The target is a thioesterase from Halioglobus, possibly a single domain of it: MKQKDENTQRKHIDLPESFFFSTEYEVLYSDVNSANHLGADRVLPIAMEAQLRFIKRLGYTDAMAFEDAGLIMAHSEVQYLSEAKYGEKLLIELTPSNLGRKSFNLVYRIQNLTQDRELARVVTTLLFFDYQASCVIEVPETFRDRIAKVQASNRC

The starting design is a 93-residue minibinder: MSLEVRIREDYYLRLIDKEDVFPDGRLVLYKFAILRENDDGEKLPKAYLDFVPPPGNVKSDEDALQIAAKIVLSFADEDDSLEFLAELFRESR

This is the structural model for those sequences.
Amino acid sequence: MKQKDENTQRKHIDLPESFFFSTEYEVLYSDVNSANHLGADRVLPIAMEAQLRFIKRLGYTDAMAFEDAGLIMAHSEVQYLSEAKYGEKLLIELTPSNLGRKSFNLVYRIQNLTQDRELARVVTTLLFFDYQASCVIEVPETFRDRIAKVQASNRC
Amino acid sequence: MSLEVRIREDYYLRLIDKEDVFPDGRLVLYKFAILRENDDGEKLPKAYLDFVPPPGNVKSDEDALQIAAKIVLSFADEDDSLEFLAELFRESR
């Protein structure tokens, strides 16, 4: 039985009032362990898949190299809430937050649609790195504008 | 053998783990610890940095370490917000 809970300091992730973007993800064979459970170590990579889809939703053709830079994840927090099995359908909801001068967050809620339960929450902290200049750059205004444009279209 | 670099003063950056996101290694999740050396010479973890570079931009684990060090340094002076790092360096007093 569940005998040991983690201490809850800094493990509880608060969710925003709404999510900017969502995408579905079907649990792959490579995502599960021998007991047919989604490995805890797969939650962050699955969130990163949703990140790439979000960047493409913003209109970028290359989600790994845009704005003359690459996105780097500099911090992550994962709150594990329930389990998933091979072939189960997940809904990954995300929104950008804390858009600062040189970094921003993405906040995720991952729901298990097959089991009607919340699977996990994730927060990542991201920055733009210019590999040619070898430096962190400011969050581009064009990136902020694209977020605003997609948000406007979501109201329709 | 873990890879480590001194980033400034008594702070160090150490590669503590890597995970292949794909089996062929094309996308790697690097995990770094930011350590501070105490008066006894122990390097104690103070914060962690996850680093996922796009394919083709990082040629080796050593290259990843150097880029990660530049990221930490760009926020260490507290004039910009990568809040968890800025608070880290304030807490060192």

The site centers on a target strand running from G70 to S76, with hydrophobic L127 and F129 nearby. Around it lie a helical patch including P45 and M48, and loops carrying M64, Y131 and the positively charged R101 and K102. The binder meets this surface with its fourth strand, its helices and several loops.

Every structure and outcome here comes from a model's prediction, with nothing measured at the bench. Each round makes one swap in the binder and compares it with the reference, the best design so far.

Problem: Does A to R at position 86 leave the binder's affinity intact?

Solution: No, predicted affinity actually increases, and this variant becomes the reference. Neither side chain makes a lasting target contact from this spot in the second helix. Elsewhere, binder P54 picks up packing against target G70, but the contacts offer no clear explanation for the gain.

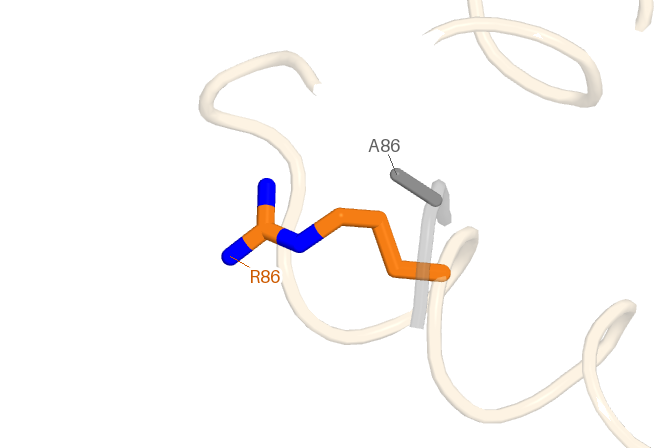
A to R at position 86, with no target residue near enough to draw; close-ups show the old side chain in gray, the new one in orange and target residues in blue. In every panel, a dashed line is a polar contact in that particular model; the text follows the consensus of the predictions, so the two can differ.

Problem: Would swapping P to S at position 54 hurt the binder's grip on the target?

Solution: No, it is predicted to improve it. In this loop, proline rests against target M64, G70 and Y131. Serine gives up M64 but hydrogen bonds to the target's L71 backbone, and to Y131 through both side chain and backbone. Proline has neither a hydroxyl nor a backbone NH, so these new bonds plausibly outweigh the losses, which include binder S74's contacts with target K102 and V136. S54 joins the reference.

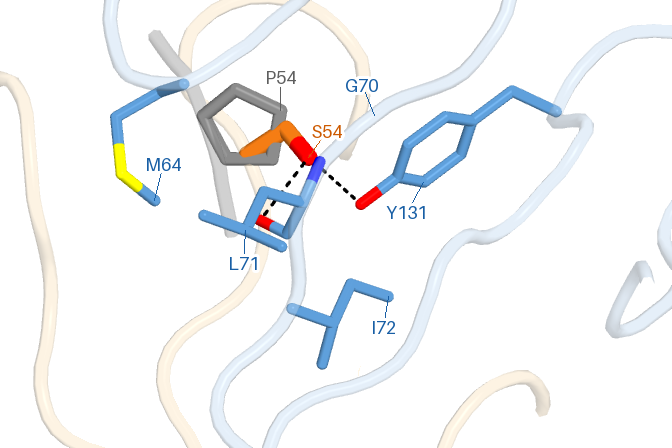
P to S at position 54, with target M64, G70, L71 and Y131.

Problem: How does I to L at position 71 fare against the reference?

Solution: It fares worse in the model, so isoleucine stays. From the first helix, isoleucine touches a hydrophobic cluster of target I72, L127, F129 and V136. Leucine reaches target A74 but keeps only L127 of the original group. The two are the same size, so branching seems to decide the fit, and new contacts at binder S54 and S74 do not compensate.

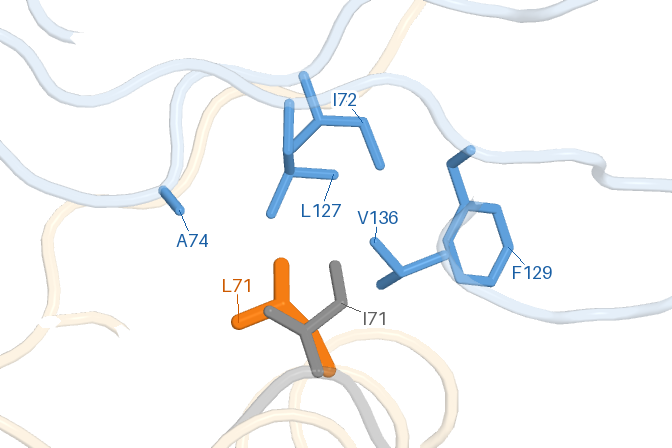
I to L at position 71, with target I72, A74, L127, F129 and V136.

Problem: Does F to W at position 22 reduce the binder's affinity?

Solution: Yes, computed affinity seems to decrease, and the swap is dropped. This loop phenylalanine lies across the target's helical P45, M48, E49 and L52. Tryptophan finds no stable contact, perhaps because its larger ring cannot settle there. Binder V21, L27 and S54 also lose some packing.

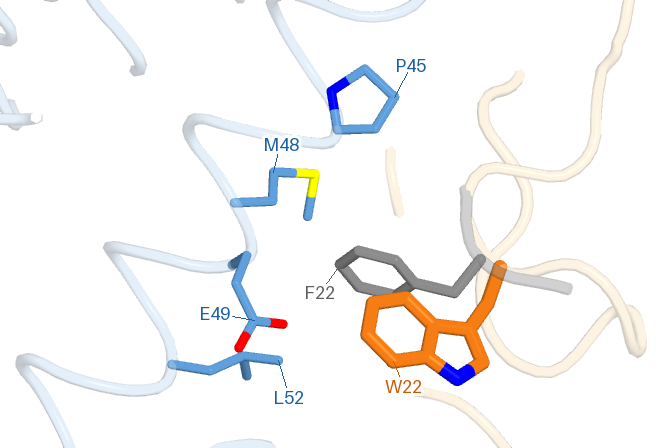
F to W at position 22, with target P45, M48, E49 and L52.

Problem: Is the variant with E to R at position 87 a stronger or weaker binder than the reference?

Solution: Neither, it is predicted to be about on par. This second-helix position has no persistent target contact with either residue, which may be why reversing its charge matters little. Binder S54 gains a hydrogen bond to the target's M64 backbone, but the reference stands.

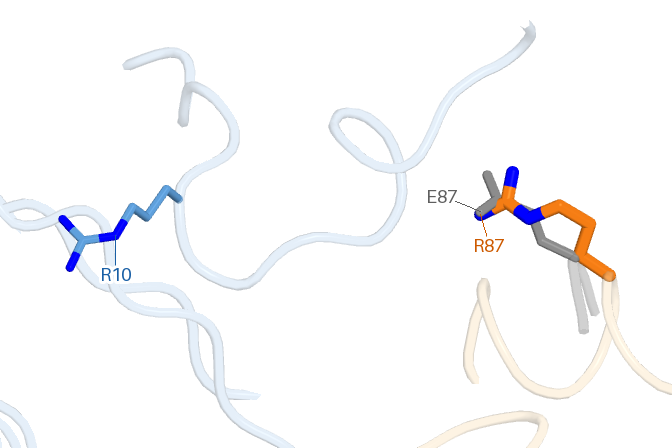
E to R at position 87, with target R10.

Problem: What's the effect of L to I at position 82 on binding?

Solution: Neutral, by prediction. Both side chains lean on target T125 from a binder loop, so this contact appears indifferent to branching. Leucine stays.

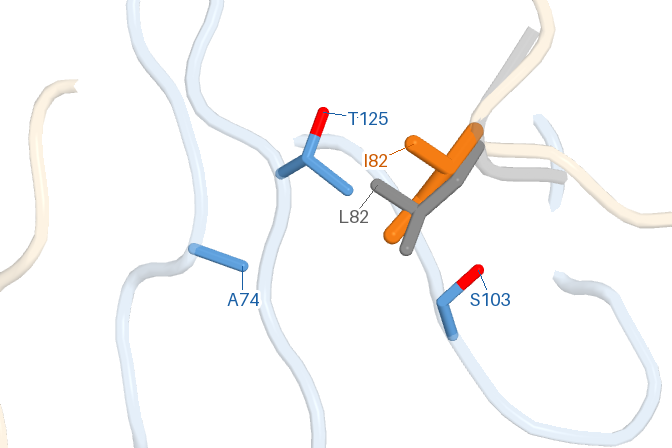
L to I at position 82, with target A74, S103 and T125.

Problem: Does L to N at position 82 leave affinity intact?

Solution: Yes, modelled affinity is intact. Polar asparagine lets go of target T125, and binder S81 loses its hydrogen bond to target S103. Together with the previous round, this suggests that packing at position 82 contributes little. The reference is unchanged.

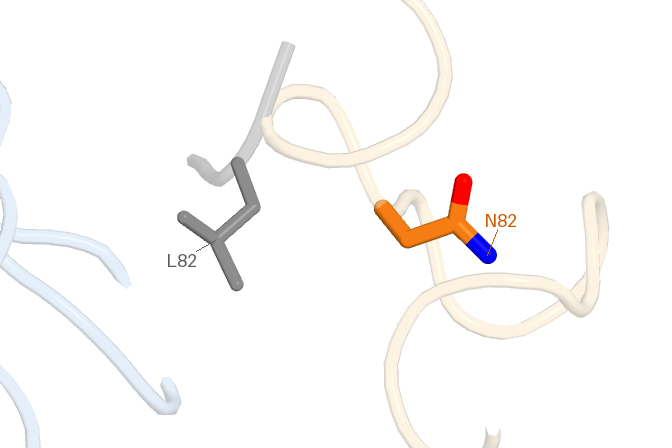
L to N at position 82, with the old binder laid onto the new pose and no target residue near enough to draw.

Problem: Would S to R at position 54 hurt the binder's grip?

Solution: Yes, it is expected to weaken binding. Arginine spreads over target M64, A65, G70 and Y131 and keeps the backbone hydrogen bond to Y131, but serine's side-chain bonds to L71 and Y131 vanish. Binder S81 also loses its bond to target S103. A small, well-placed hydroxyl seems worth more here than broader packing, and serine stays.

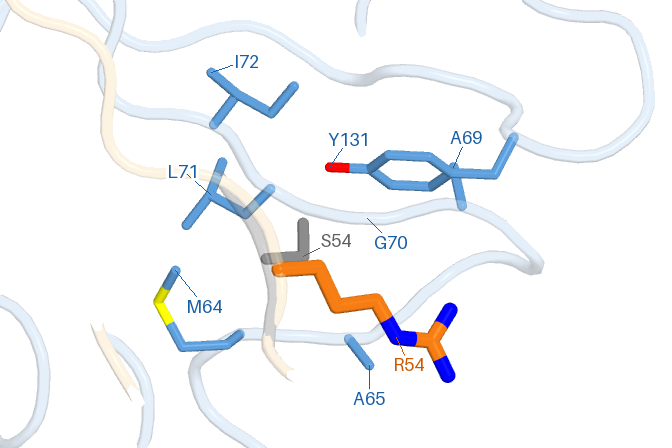
S to R at position 54, with target M64, A65, G70, L71 and Y131.

Problem: How does L to F at position 27 fare compared with the reference?

Solution: It fares about equally in the prediction. This loop residue moves from target M64 to target L52, apparently trading one hydrophobic contact for another of similar value. The swap is not carried forward.

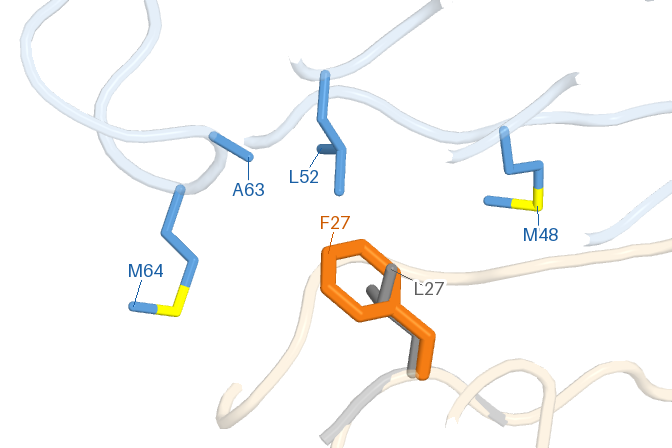
L to F at position 27, with target M48, L52, A63 and M64.

Problem: Does P to M at position 55 reduce affinity for the target?

Solution: Yes, predicted affinity seems to fall, so proline is kept. Both residues sit against target M64, and the contacts do not explain the difference. One possibility is that proline's rigid ring helps shape the loop that presents binder S54.

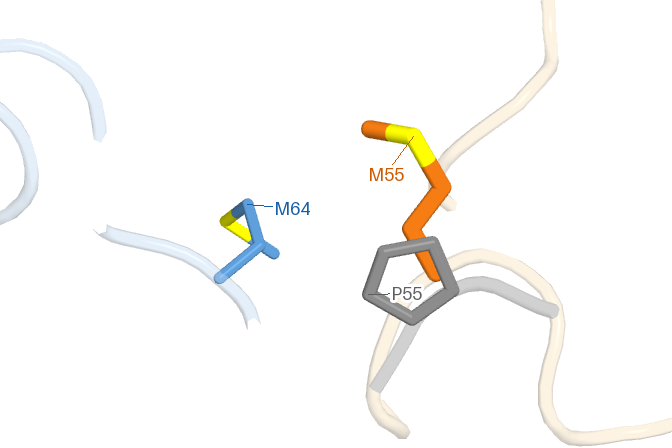
P to M at position 55, with target M64.

Problem: Does S to N at position 81 make a stronger or weaker binder than the reference?

Solution: Stronger, the model predicts. The loop serine touches and hydrogen bonds to target S103. Asparagine still bonds to S103 and adds bonds to target N105 and the N98 backbone. Its longer amide can both donate and accept, which likely suits this polar patch. Elsewhere, binder D50 gains a backbone hydrogen bond to target H75, and binder S74 regains target K102 and V136. This becomes the reference.

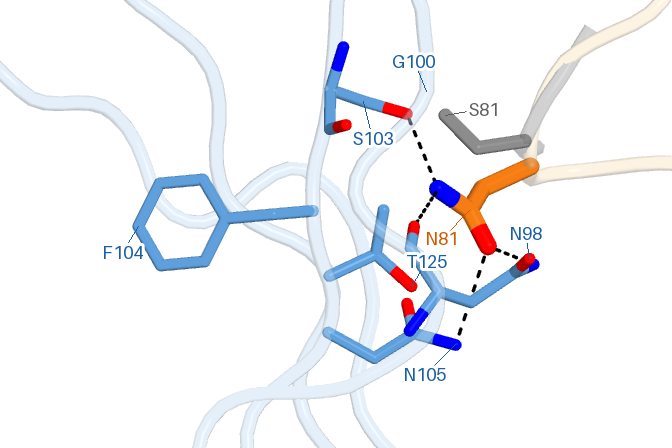
S to N at position 81, with target N98, S103 and N105.

Problem: What does F to I at position 51 do to binding?

Solution: Neutral is the computed verdict. This fourth-strand side chain shifts from target I72 to A74. A backbone pairing between binder D50 and target H75 disappears while one forms between binder S54 and target L71, and other contacts reshuffle too. The changes appear to cancel, and phenylalanine stays.

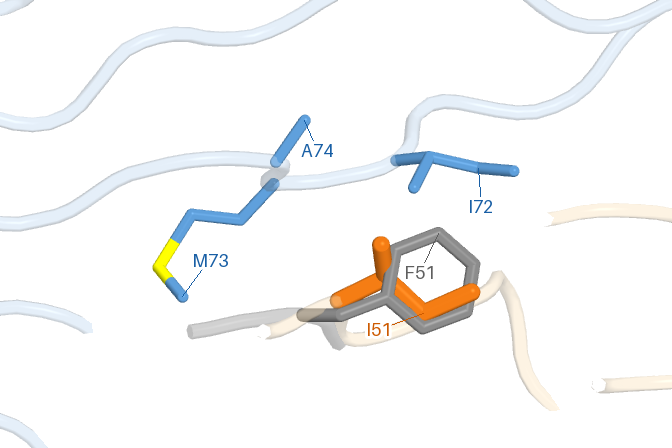
F to I at position 51, with target I72, M73 and A74.

Problem: Does Y to N at position 48 leave the binder's affinity intact?

Solution: Yes, predicted affinity holds. Either residue only grazes target H75 from the fourth strand, so the aromatic ring probably adds little to the interface. The reference remains as it is.

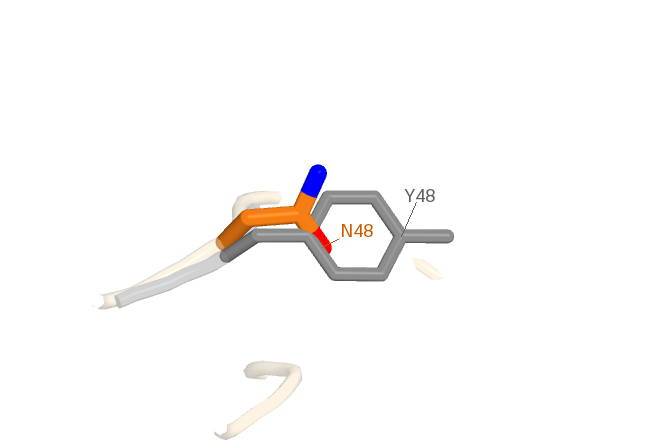
Y to N at position 48, with no target residue near enough to draw.

Problem: Would N to H at position 57 hurt the binder's grip on the target?

Solution: No, binding is expected to hold steady. Amide and imidazole are both flat, polar groups, and each rests against target Y131 from this loop. Binder D80 loses its packing against target K102 at no evident cost. Asparagine is retained.

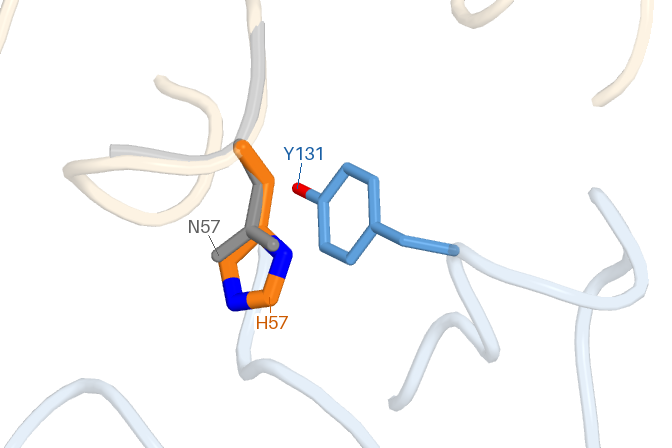
N to H at position 57, with target Y131.

Problem: How does V to L at position 21 fare against the reference?

Solution: About equally, as modelled. Both loop residues cover target P45 and M48 and make a backbone hydrogen bond to target R42. The extra carbon finds no new partner, and valine stays.

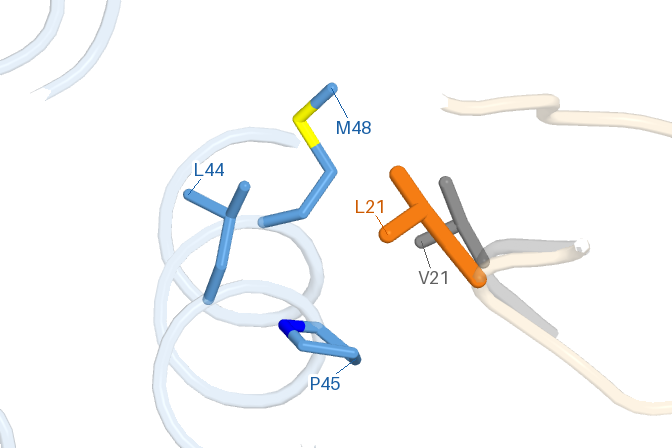
V to L at position 21, with target L44, P45 and M48.

Problem: Does K to A at position 70 reduce the binder's affinity?

Solution: Yes, computed affinity seems to drop. From the first helix, lysine both lies against target S134 and hydrogen bonds to it, whereas alanine hardly reaches it. Binder D50 and D80 also lose contacts. This round alone cannot say which loss matters, and the swap is set aside.

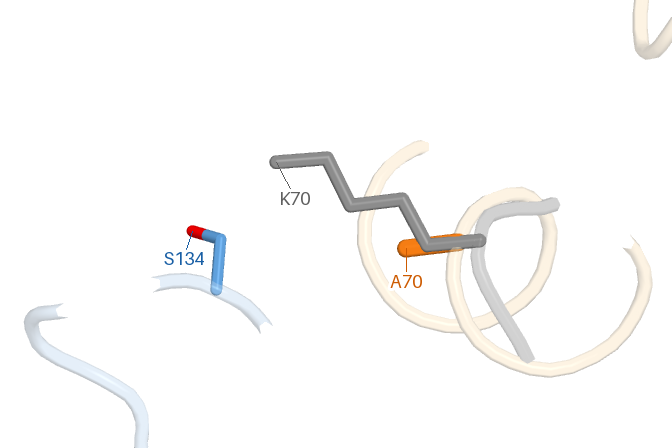
K to A at position 70, with target S134.

Problem: Is the variant with S to K at position 74 a stronger or weaker binder than the reference?

Solution: Weaker, by prediction. Serine, in the first helix, hydrogen bonds to target K102 and touches target V136. Lysine loses those interactions and brings its own positive charge up against K102. Repulsion and the missing bonds probably both count against it, so serine stays.

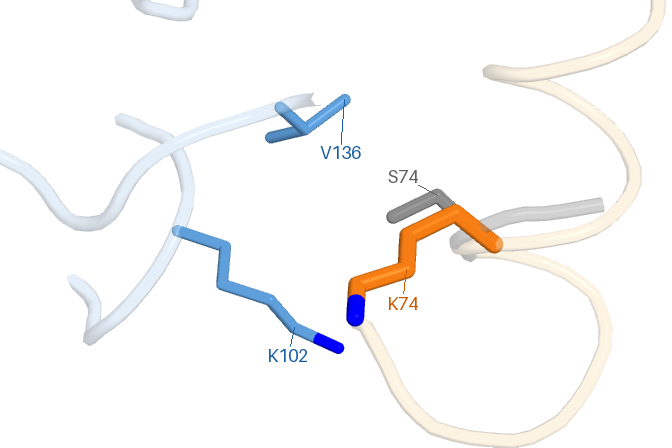
S to K at position 74, with target K102 and V136.

Problem: What's the effect of K to L at position 70 on binding?

Solution: Neutral, in the model. Leucine cannot make lysine's hydrogen bond to target S134, but it preserves the packing. Given alanine's result, enough bulk to reach the target seems more important here than the charge or the bond. The reference keeps lysine.

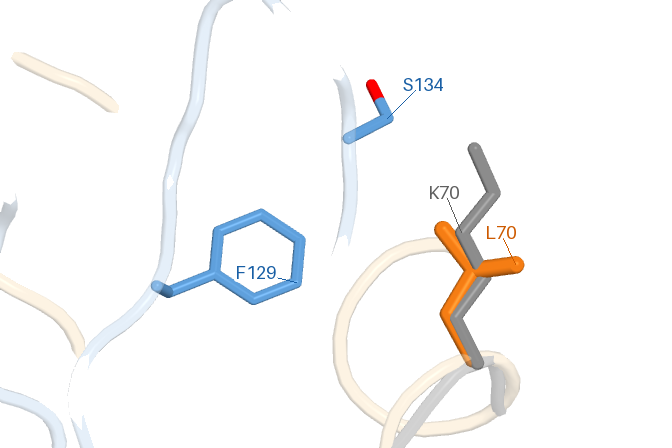
K to L at position 70, with target F129 and S134.

The best design overall carries three swaps: A to R at position 86, P to S at position 54 and S to N at position 81. It is predicted to be far better than the start, and its interface is modelled with confidence.

Its sequence is: MSLEVRIREDYYLRLIDKEDVFPDGRLVLYKFAILRENDDGEKLPKAYLDFVPSPGNVKSDEDALQIAAKIVLSFADEDDNLEFLRELFRESR

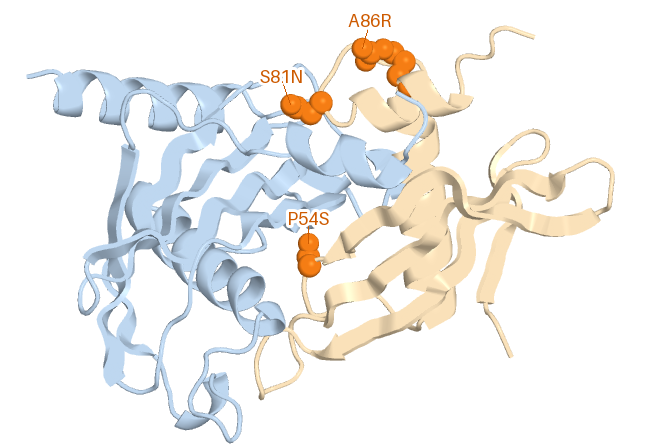
The whole final complex, with the target in pale blue, the binder in pale orange and the side chains that differ from the start as orange spheres.

So what does this target want from a binder? The predictions favor a strand paired with the target's own, here through backbone bonds from binder D50 and V52 to target H75 and M73, flanked by well-fitted hydrophobic side chains. Binder F22 covers the target's helical patch, while binder I71, along with the untested I67 and F75, covers the area around target L127 and F129. Shape appears to matter, since tryptophan at 22 and leucine at 71 both lower predicted affinity.

Around that core, the predictions favor compact hydrogen-bonding residues: serine at binder position 54 for target L71 and Y131, asparagine at 81 for target N98, S103 and N105, and serine at 74 for target K102. Acidic binder residues E78 and D80 face the target's basic R101 and K102, though no round tests them. The model also prefers proline to methionine at binder position 55, a side chain with the reach of lysine or leucine at 70, and, for unclear reasons, arginine to alanine at 86.

Binder positions 21, 27, 48, 51, 57, 82 and 87 tolerate the swaps tried. What the predictions advise against is reshaping the fitted hydrophobic residues at 22 and 71, trading the hydroxyl at 54 for bulk, trimming position 70 to alanine, and adding a positive charge at 74, right beside the target's K102.